# Nanobody design against a Bacteroidota four helix bundle protein

Target, a four helix bundle protein from Bacteroidota: MVLIEKAIMQDFRKLMVWQKAHQLVLEVYRVSNRFPKEEVYGLTNQLRRASVSIPANIAEGCGKYSDKDIANYFQISLGSLHETEYYFLLCKELGYLTPEEHASLQAVLQAIKAMLIRLIQKVRQAS

Starting nanobody, numbered sequentially rather than by an antibody scheme: DVQLQASGGGSVQAGGSLRLSCVASQNIAGIIYLGWYRQVPGSQRERVALILDDAEMYAGSVEGRFTISRDNAKNSIYLQMNNLKPEDSAVYYCRAVDNGDYWGQGTQVTVSS

The predicted pose of the binder on its target:
Amino acid sequence: MVLIEKAIMQDFRKLMVWQKAHQLVLEVYRVSNRFPKEEVYGLTNQLRRASVSIPANIAEGCGKYSDKDIANYFQISLGSLHETEYYFLLCKELGYLTPEEHASLQAVLQAIKAMLIRLIQKVRQAS
Amino acid sequence: DVQLQASGGGSVQAGGSLRLSCVASQNIAGIIYLGWYRQVPGSQRERVALILDDAEMYAGSVEGRFTISRDNAKNSIYLQMNNLKPEDSAVYYCRAVDNGDYWGQGTQVTVSS
Repeated sequence: MVLIEKAIMQDFRKLMVWQKAHQLVLEVYRVSNRFPKEEVYGLTNQLRRASVSIPANIAEGCGKYSDKDIANYFQISLGSLHETEYYFLLCKELGYLTPEEHASLQAVLQAIKAMLIRLIQKVRQAS
Repeated sequence: DVQLQASGGGSVQAGGSLRLSCVASQNIAGIIYLGWYRQVPGSQRERVALILDDAEMYAGSVEGRFTISRDNAKNSIYLQMNNLKPEDSAVYYCRAVDNGDYWGQGTQVTVSS
């Protein structure tokens, strides 16, 4: 019953940073659907994995008991965010993303980055 | 300076309920870290509940039994404590972390078996 109770509460869904990260993942899946088939097990997979890790590690942090553990998981999410940022640049330079698509994805990613850094800062201040 | 005034503690038998309140001297809208901590004599303060932004988080020992909430209109933070156990006996402190780190004065909760 513990997993059902956690799923019902789902406190991470209330975080704006999680909501934006989740929407970014959906957009990553949408745009990467058009990537060349030879990238399915290459760059497409790597980009999707990195982008999914952003909201996944935020959600994991929300389930932790200590401020230190919360901050550590949010920091892991920030690492995956920087990895995703690199893949956006690479996909643009390879021609898989248009400059307009890259700019739109990058703007959302930068908003998530700022929010995540602010949350990490406050949790660490409380530690 | 934010001043926090905790209240609502008391004595209750195991299985009972209490609601703690914490009133802030200034507007708490925009404060993204609001928590309830407890301390048993001789131990460190431990966090039992947290509002981080709009998300609520709980210590495993109280999950499903305690509910933290805020009411920005009343500048108040609450802790609803249900199904209380003797091990929940402690002094409970509210906390706000903004530009500074602010603590309430504490309110005693005593749960008898």

All structures and outcomes here are computed predictions, and none has been tested in the laboratory.

## 1. Y33N/M57D/G100M

Y33N/M57D/G100M is predicted to be strongly deleterious, and the variant cannot be placed reliably on the target. In the parent sequence, CDR1 residue Y33 hydrogen bonds to target D67 and rests against target V123 and A126, while M57 in CDR2 meets target C62. Shorter polar side chains probably cannot fill either site. G100 in CDR3 only grazes the target.

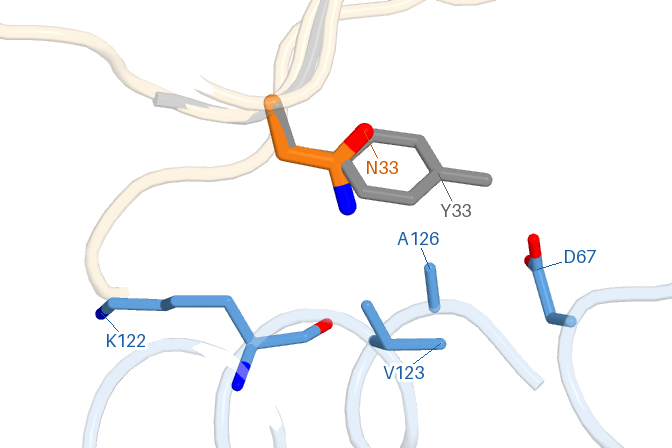
Y33N laid onto the parent pose, with the old side chain gray, the new one orange and target D67, K122, V123 and A126 blue. Here and below, any dashes link polar atoms that lie close in one sampled model; the text follows the consensus of the predictions, so the two can differ.

## 2. M57S/G100H

With M57S/G100H, predicted binding is greatly reduced and no dependable complex emerges. Serine lacks the reach and nonpolar surface that M57 offers target C62. Histidine also replaces a flexible glycine near target Q125, so either mutation could be responsible.

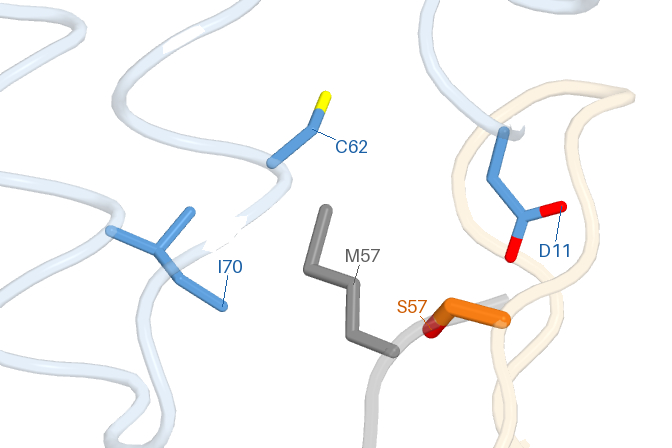
M57S with target D11, C62 and I70.

## 3. G30Q/A55Y/E56D

The G30Q/A55Y/E56D variant is far inferior by the score, and its position on the target is uncertain. In the parent's CDR2, A55 sits against target D11 and L15, and E56 forms a salt bridge with target K14. Tyrosine may crowd the first site and aspartate may fall short at the second. G30 in CDR1 only brushes target R118.

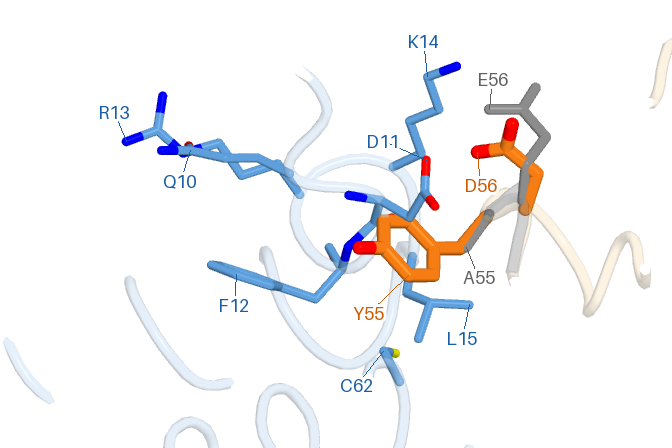
A55Y and E56D laid onto the parent pose, near target D11, K14, L15 and C62.

## 4. D53Y/D54L/G100V

D53Y/D54L/G100V is predicted to bind much worse, with no trustworthy binding mode. The parent's D53 lies at the edge of target L15, M16 and L119, and D54 rests on target K14. Replacing both CDR2 aspartates with larger, more hydrophobic residues may disturb the loop, although the CDR3 mutation could also contribute.

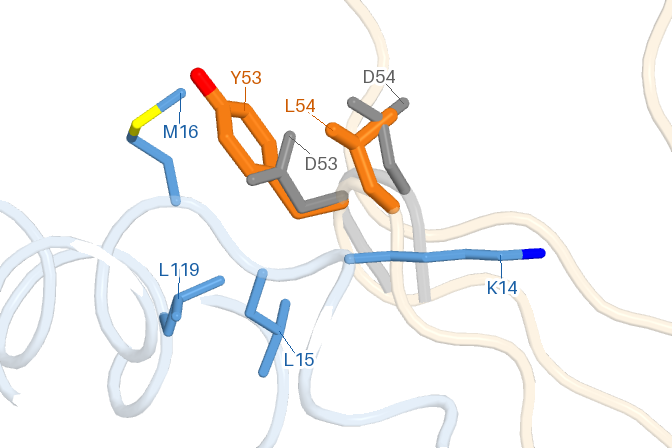
D53Y and D54L laid onto the parent pose, beside target K14, L15, M16 and L119.

## 5. A55Y/G100V

Predicted binding is reduced for A55Y/G100V. Y55 keeps alanine's contacts with target D11 and L15, adds target F12 and C62, and hydrogen bonds to the backbone of the latter. V100 stays peripheral. However, E56 loses its salt bridge to target K14 and V97 loses target A126, suggesting that the added bulk costs fit elsewhere. The starting design remains the parent sequence.

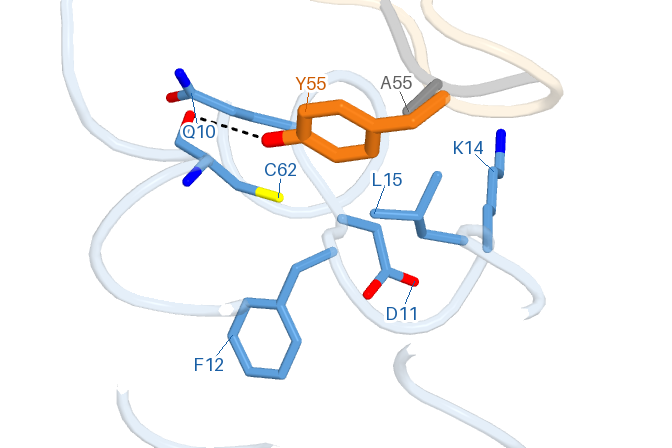
A55Y among target D11, F12, L15 and C62.

## 6. E56R/M57L/A59S

E56R/M57L/A59S, all in CDR2, is predicted to be beneficial and becomes the parent sequence. L57 preserves the hydrophobic contact with target C62, and S59 remains marginal. R56 gives up the salt bridge and puts a like charge near target K14, but its backbone hydrogen bonds to target D11.

Nearby, D53 settles against target L15 and hydrogen bonds to the backbone of target M16, while framework E63 bonds to target Y65. These gains plausibly outweigh the loss of two CDR3 contacts, with target Q125 and A126. No single mutation can be credited.

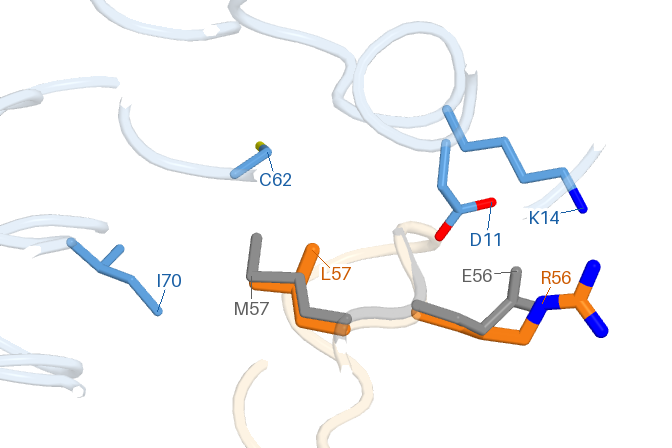
M57L and E56R with target D11, K14, C62 and I70.

## 7. V97I

V97I is superior by the score and is carried forward. In CDR3, valine contacts target Q125, whereas isoleucine reaches both Q125 and A126. The extra carbon appears to improve the fit against the end of the target's helix, even though I32 in CDR1 loses contact with target K122.

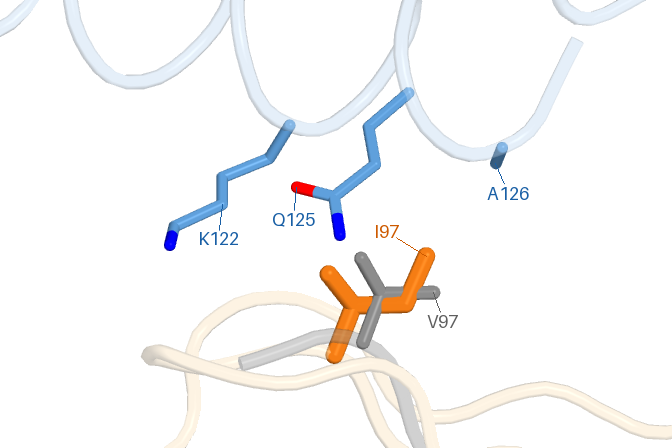
V97I beside target K122, Q125 and A126.

## 8. S59T/I97K/D98A

For S59T/I97K/D98A, the prediction is much worse binding. K97 gains a salt bridge with target D67 and hydrogen bonds to the backbone of target V123 and Q125, but leaves target A126. Y33 also loses that residue, R95 loses its hydrogen bond to it, and E63 loses its bond to target Y65. A98 still bonds through its backbone, and T59 stays peripheral. The new polar contacts apparently do not make up for the rearrangement.

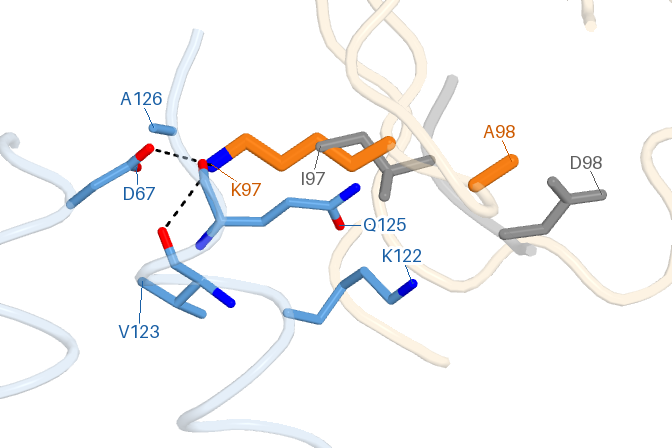
I97K and D98A with target D67, K122, V123, Q125 and A126.

## 9. I32A/G100R

A large drop in predicted binding follows I32A/G100R. I32 lies against target R118, whereas alanine only skims target K122, and R100 gains no substantial contact. Framework R47 also loses its hydrogen bond to the backbone of target Y65, and D53 loses target L15 and M16. Removing CDR1 bulk may let the whole nanobody shift.

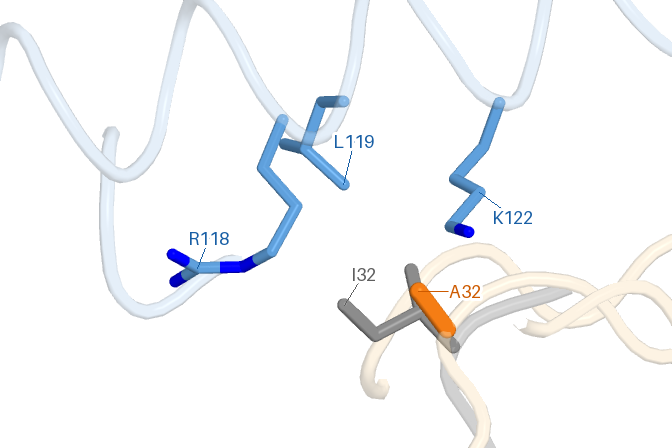
I32A near target R118, L119 and K122.

## 10. D54N/Y58F

D54N/Y58F improves predicted binding and becomes the parent sequence. N54 rests on target K14 as aspartate did, keeping a similar shape without the charge. F58 drops a hydroxyl and lightly brushes target I8 and Q10 in addition to K64 and Y65. These small contact changes in CDR2 do not explain the gain.

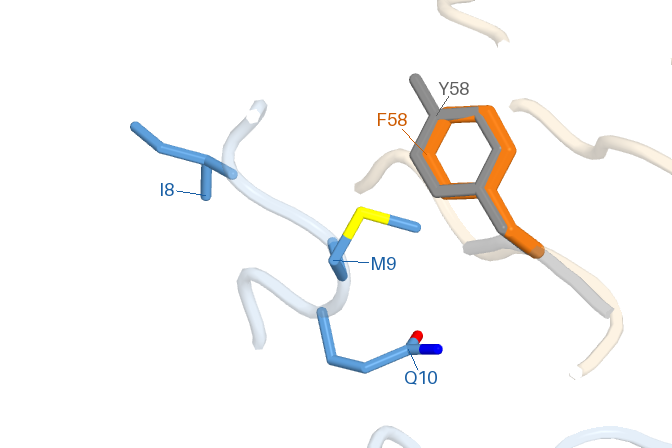
Y58F near target I8, M9 and Q10.

## 11. N54W/D98M

The N54W/D98M pair is predicted to be highly deleterious, leaving the complex poorly defined. Tryptophan may be too large for the place N54 occupies against target K14, in line with the earlier leucine variant. D98 bonds to target K122 through its backbone, which methionine could also do, but its side chain may help shape CDR3.

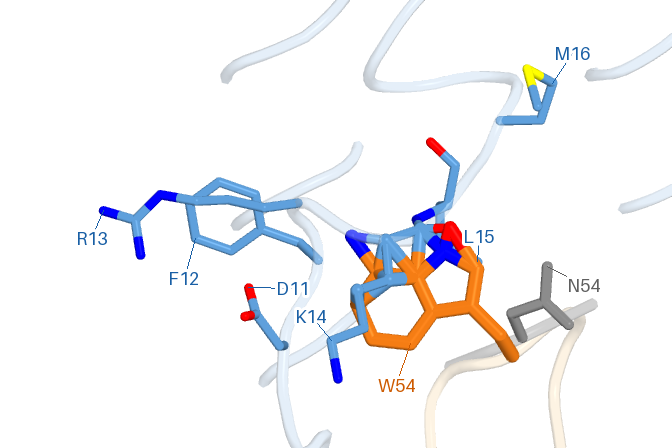
N54W beside target D11, K14, L15 and M16.

## 12. I32Y/L57V/F58N

I32Y/L57V/F58N scores as far inferior to the parent sequence. Y32 contacts target L119 instead of K122, while L52 in CDR2 loses L119, suggesting that the ring displaces it. The shorter V57 exchanges target Q10 and C62 for I70, and N58 retains only a faint contact with target Y65.

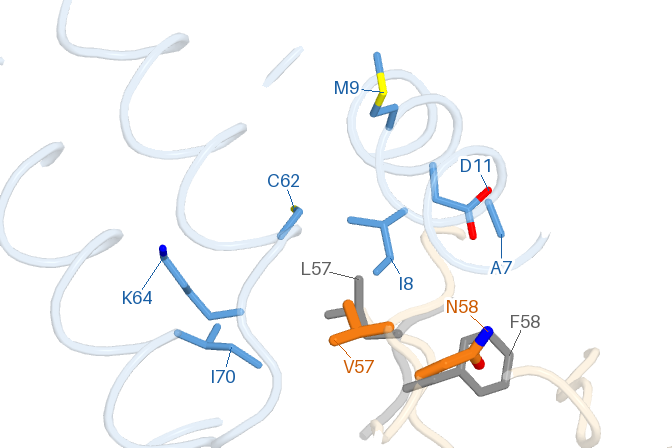
L57V and F58N with target I8, C62, K64 and I70.

## 13. R56E/I97T/D98Y

Predicted binding falls sharply with R56E/I97T/D98Y. E56 restores the salt bridge to target K14, and Y98 keeps the backbone hydrogen bond to target K122. T97 holds target Q125 but no longer reaches A126, the contact that isoleucine added. That loss may contribute, and the restored charge pair is not enough to rescue the variant.

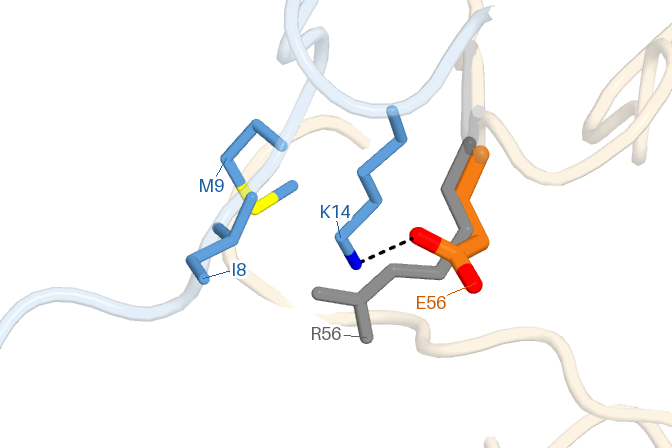
R56E with target I8, M9 and K14.

## 14. D53G/F58Y/S59A

D53G/F58Y/S59A is expected to bind far worse, and no reliable placement is found. Glycine removes the side chain with which D53 meets target L15 and M16, and may loosen CDR2. The other two mutations restore starting residues at lightly contacting positions, making D53G the likeliest, though unproven, cause.

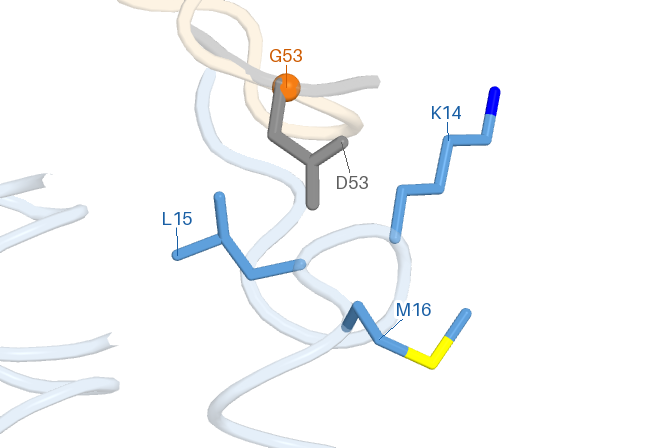
D53G laid onto the parent pose, beside target K14, L15 and M16.

## 15. I32V/L57W

By the score, I32V/L57W is markedly inferior. V32 maintains contact with target K122, but W57 keeps only target Q10 and loses C62. Y33 no longer lies closely against target D67 and V123, and E63 loses its hydrogen bond to target Y65. The large indole may push the partners out of register, which a new G30 backbone bond to target R118 does not offset.

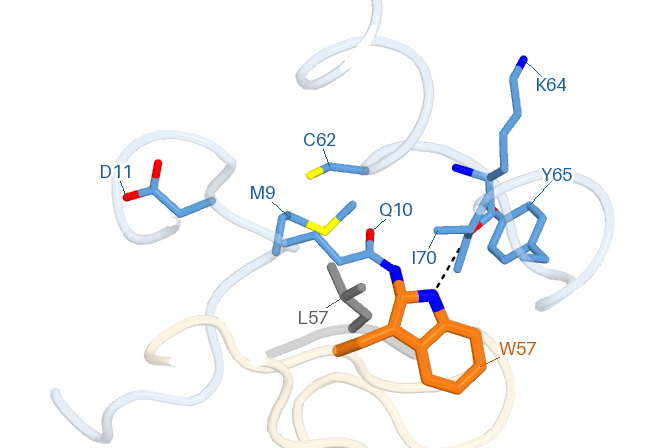
L57W among target Q10, C62, Y65 and I70.

## 16. Y33S

Y33S alone greatly reduces predicted binding and leaves the nanobody without a credible position. Y33 hydrogen bonds to target D67 and lies against target K122, V123 and A126. Serine has a hydroxyl but neither the ring nor the reach, so it probably loses both roles.

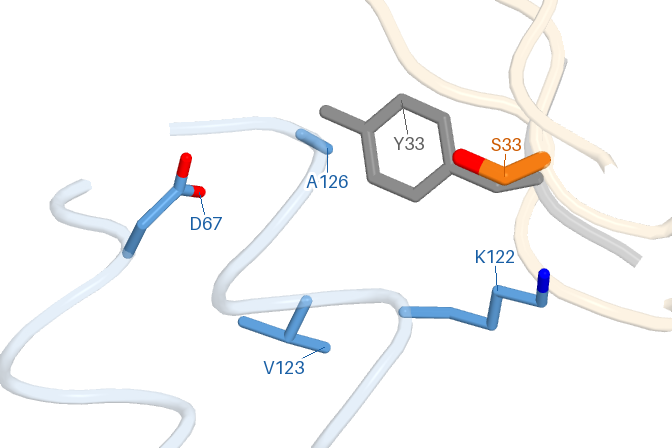
Y33S with target D67, K122, V123 and A126.

## 17. D53W/L57K/F58Y

The prediction for D53W/L57K/F58Y is strongly deleterious, with no well-defined complex. Tryptophan probably crowds the site where D53 meets target L15 and M16, while lysine brings a charge to the spot L57 fills beside target C62. Y58 restores a peripheral hydroxyl. The parent sequence is kept.

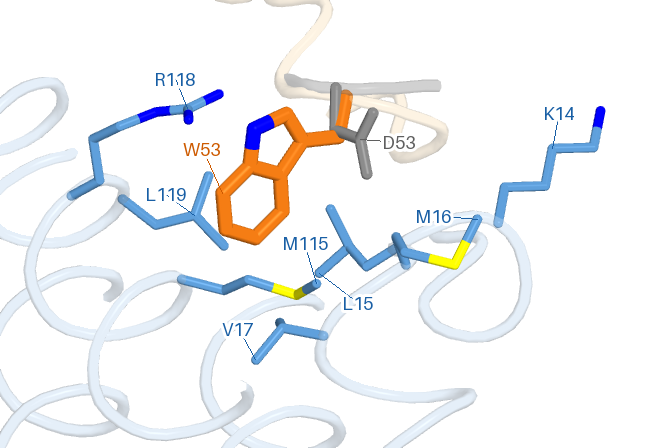
D53W laid onto the parent pose, near target L15, M16, R118 and L119.

## The resulting design and what the target favors

The best design is variant 10, carrying D54N/E56R/M57L/Y58F/A59S/V97I: DVQLQASGGGSVQAGGSLRLSCVASQNIAGIIYLGWYRQVPGSQRERVALILDNARLFSGSVEGRFTISRDNAKNSIYLQMNNLKPEDSAVYYCRAIDNGDYWGQGTQVTVSS

It is predicted to bind far better than the starting nanobody, and its interface is modelled with confidence.

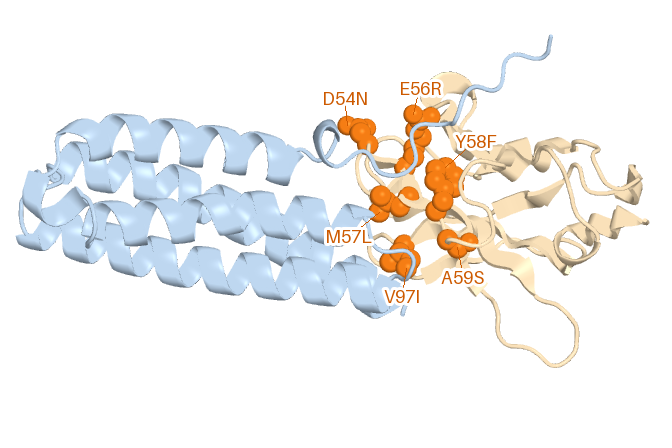
The final complex, with the target pale blue, the nanobody pale orange and side chains that differ from the start as orange spheres.

The clearest preferences come from the single mutations. The predictions favor tyrosine at binder position 33, bridging target D67 and the helix bearing K122, V123 and A126, and isoleucine over valine at 97, covering target Q125 and A126.

The remaining preferences are inferred from combined mutations. The predictions favor medium hydrophobic side chains at binder positions 32 and 57, with isoleucine against target K122 and leucine against target C62. In CDR2 they also favor D53 at target L15 and the M16 backbone, a compact polar residue at 54 against target K14, and alanine at 55. R56, F58 and S59 accompany improvements without a clear individual role.

Several binder contacts are never mutated and seem worth preserving. L52 meets target F74, L119 and V123, R47 bonds to target Y65 and D67, E63 bonds to target Y65, and R95 bonds to the backbone of target A126.

The predictions argue against shrinking Y33, adding bulky residues at binder positions 53 to 55, and making position 57 short, charged or very large. Every variant replacing G100 also fares worse, though none isolates it. Salt bridges added from positions 56 and 97 appear in inferior variants, so this target seems to reward well-fitted side chains more than extra charge pairs.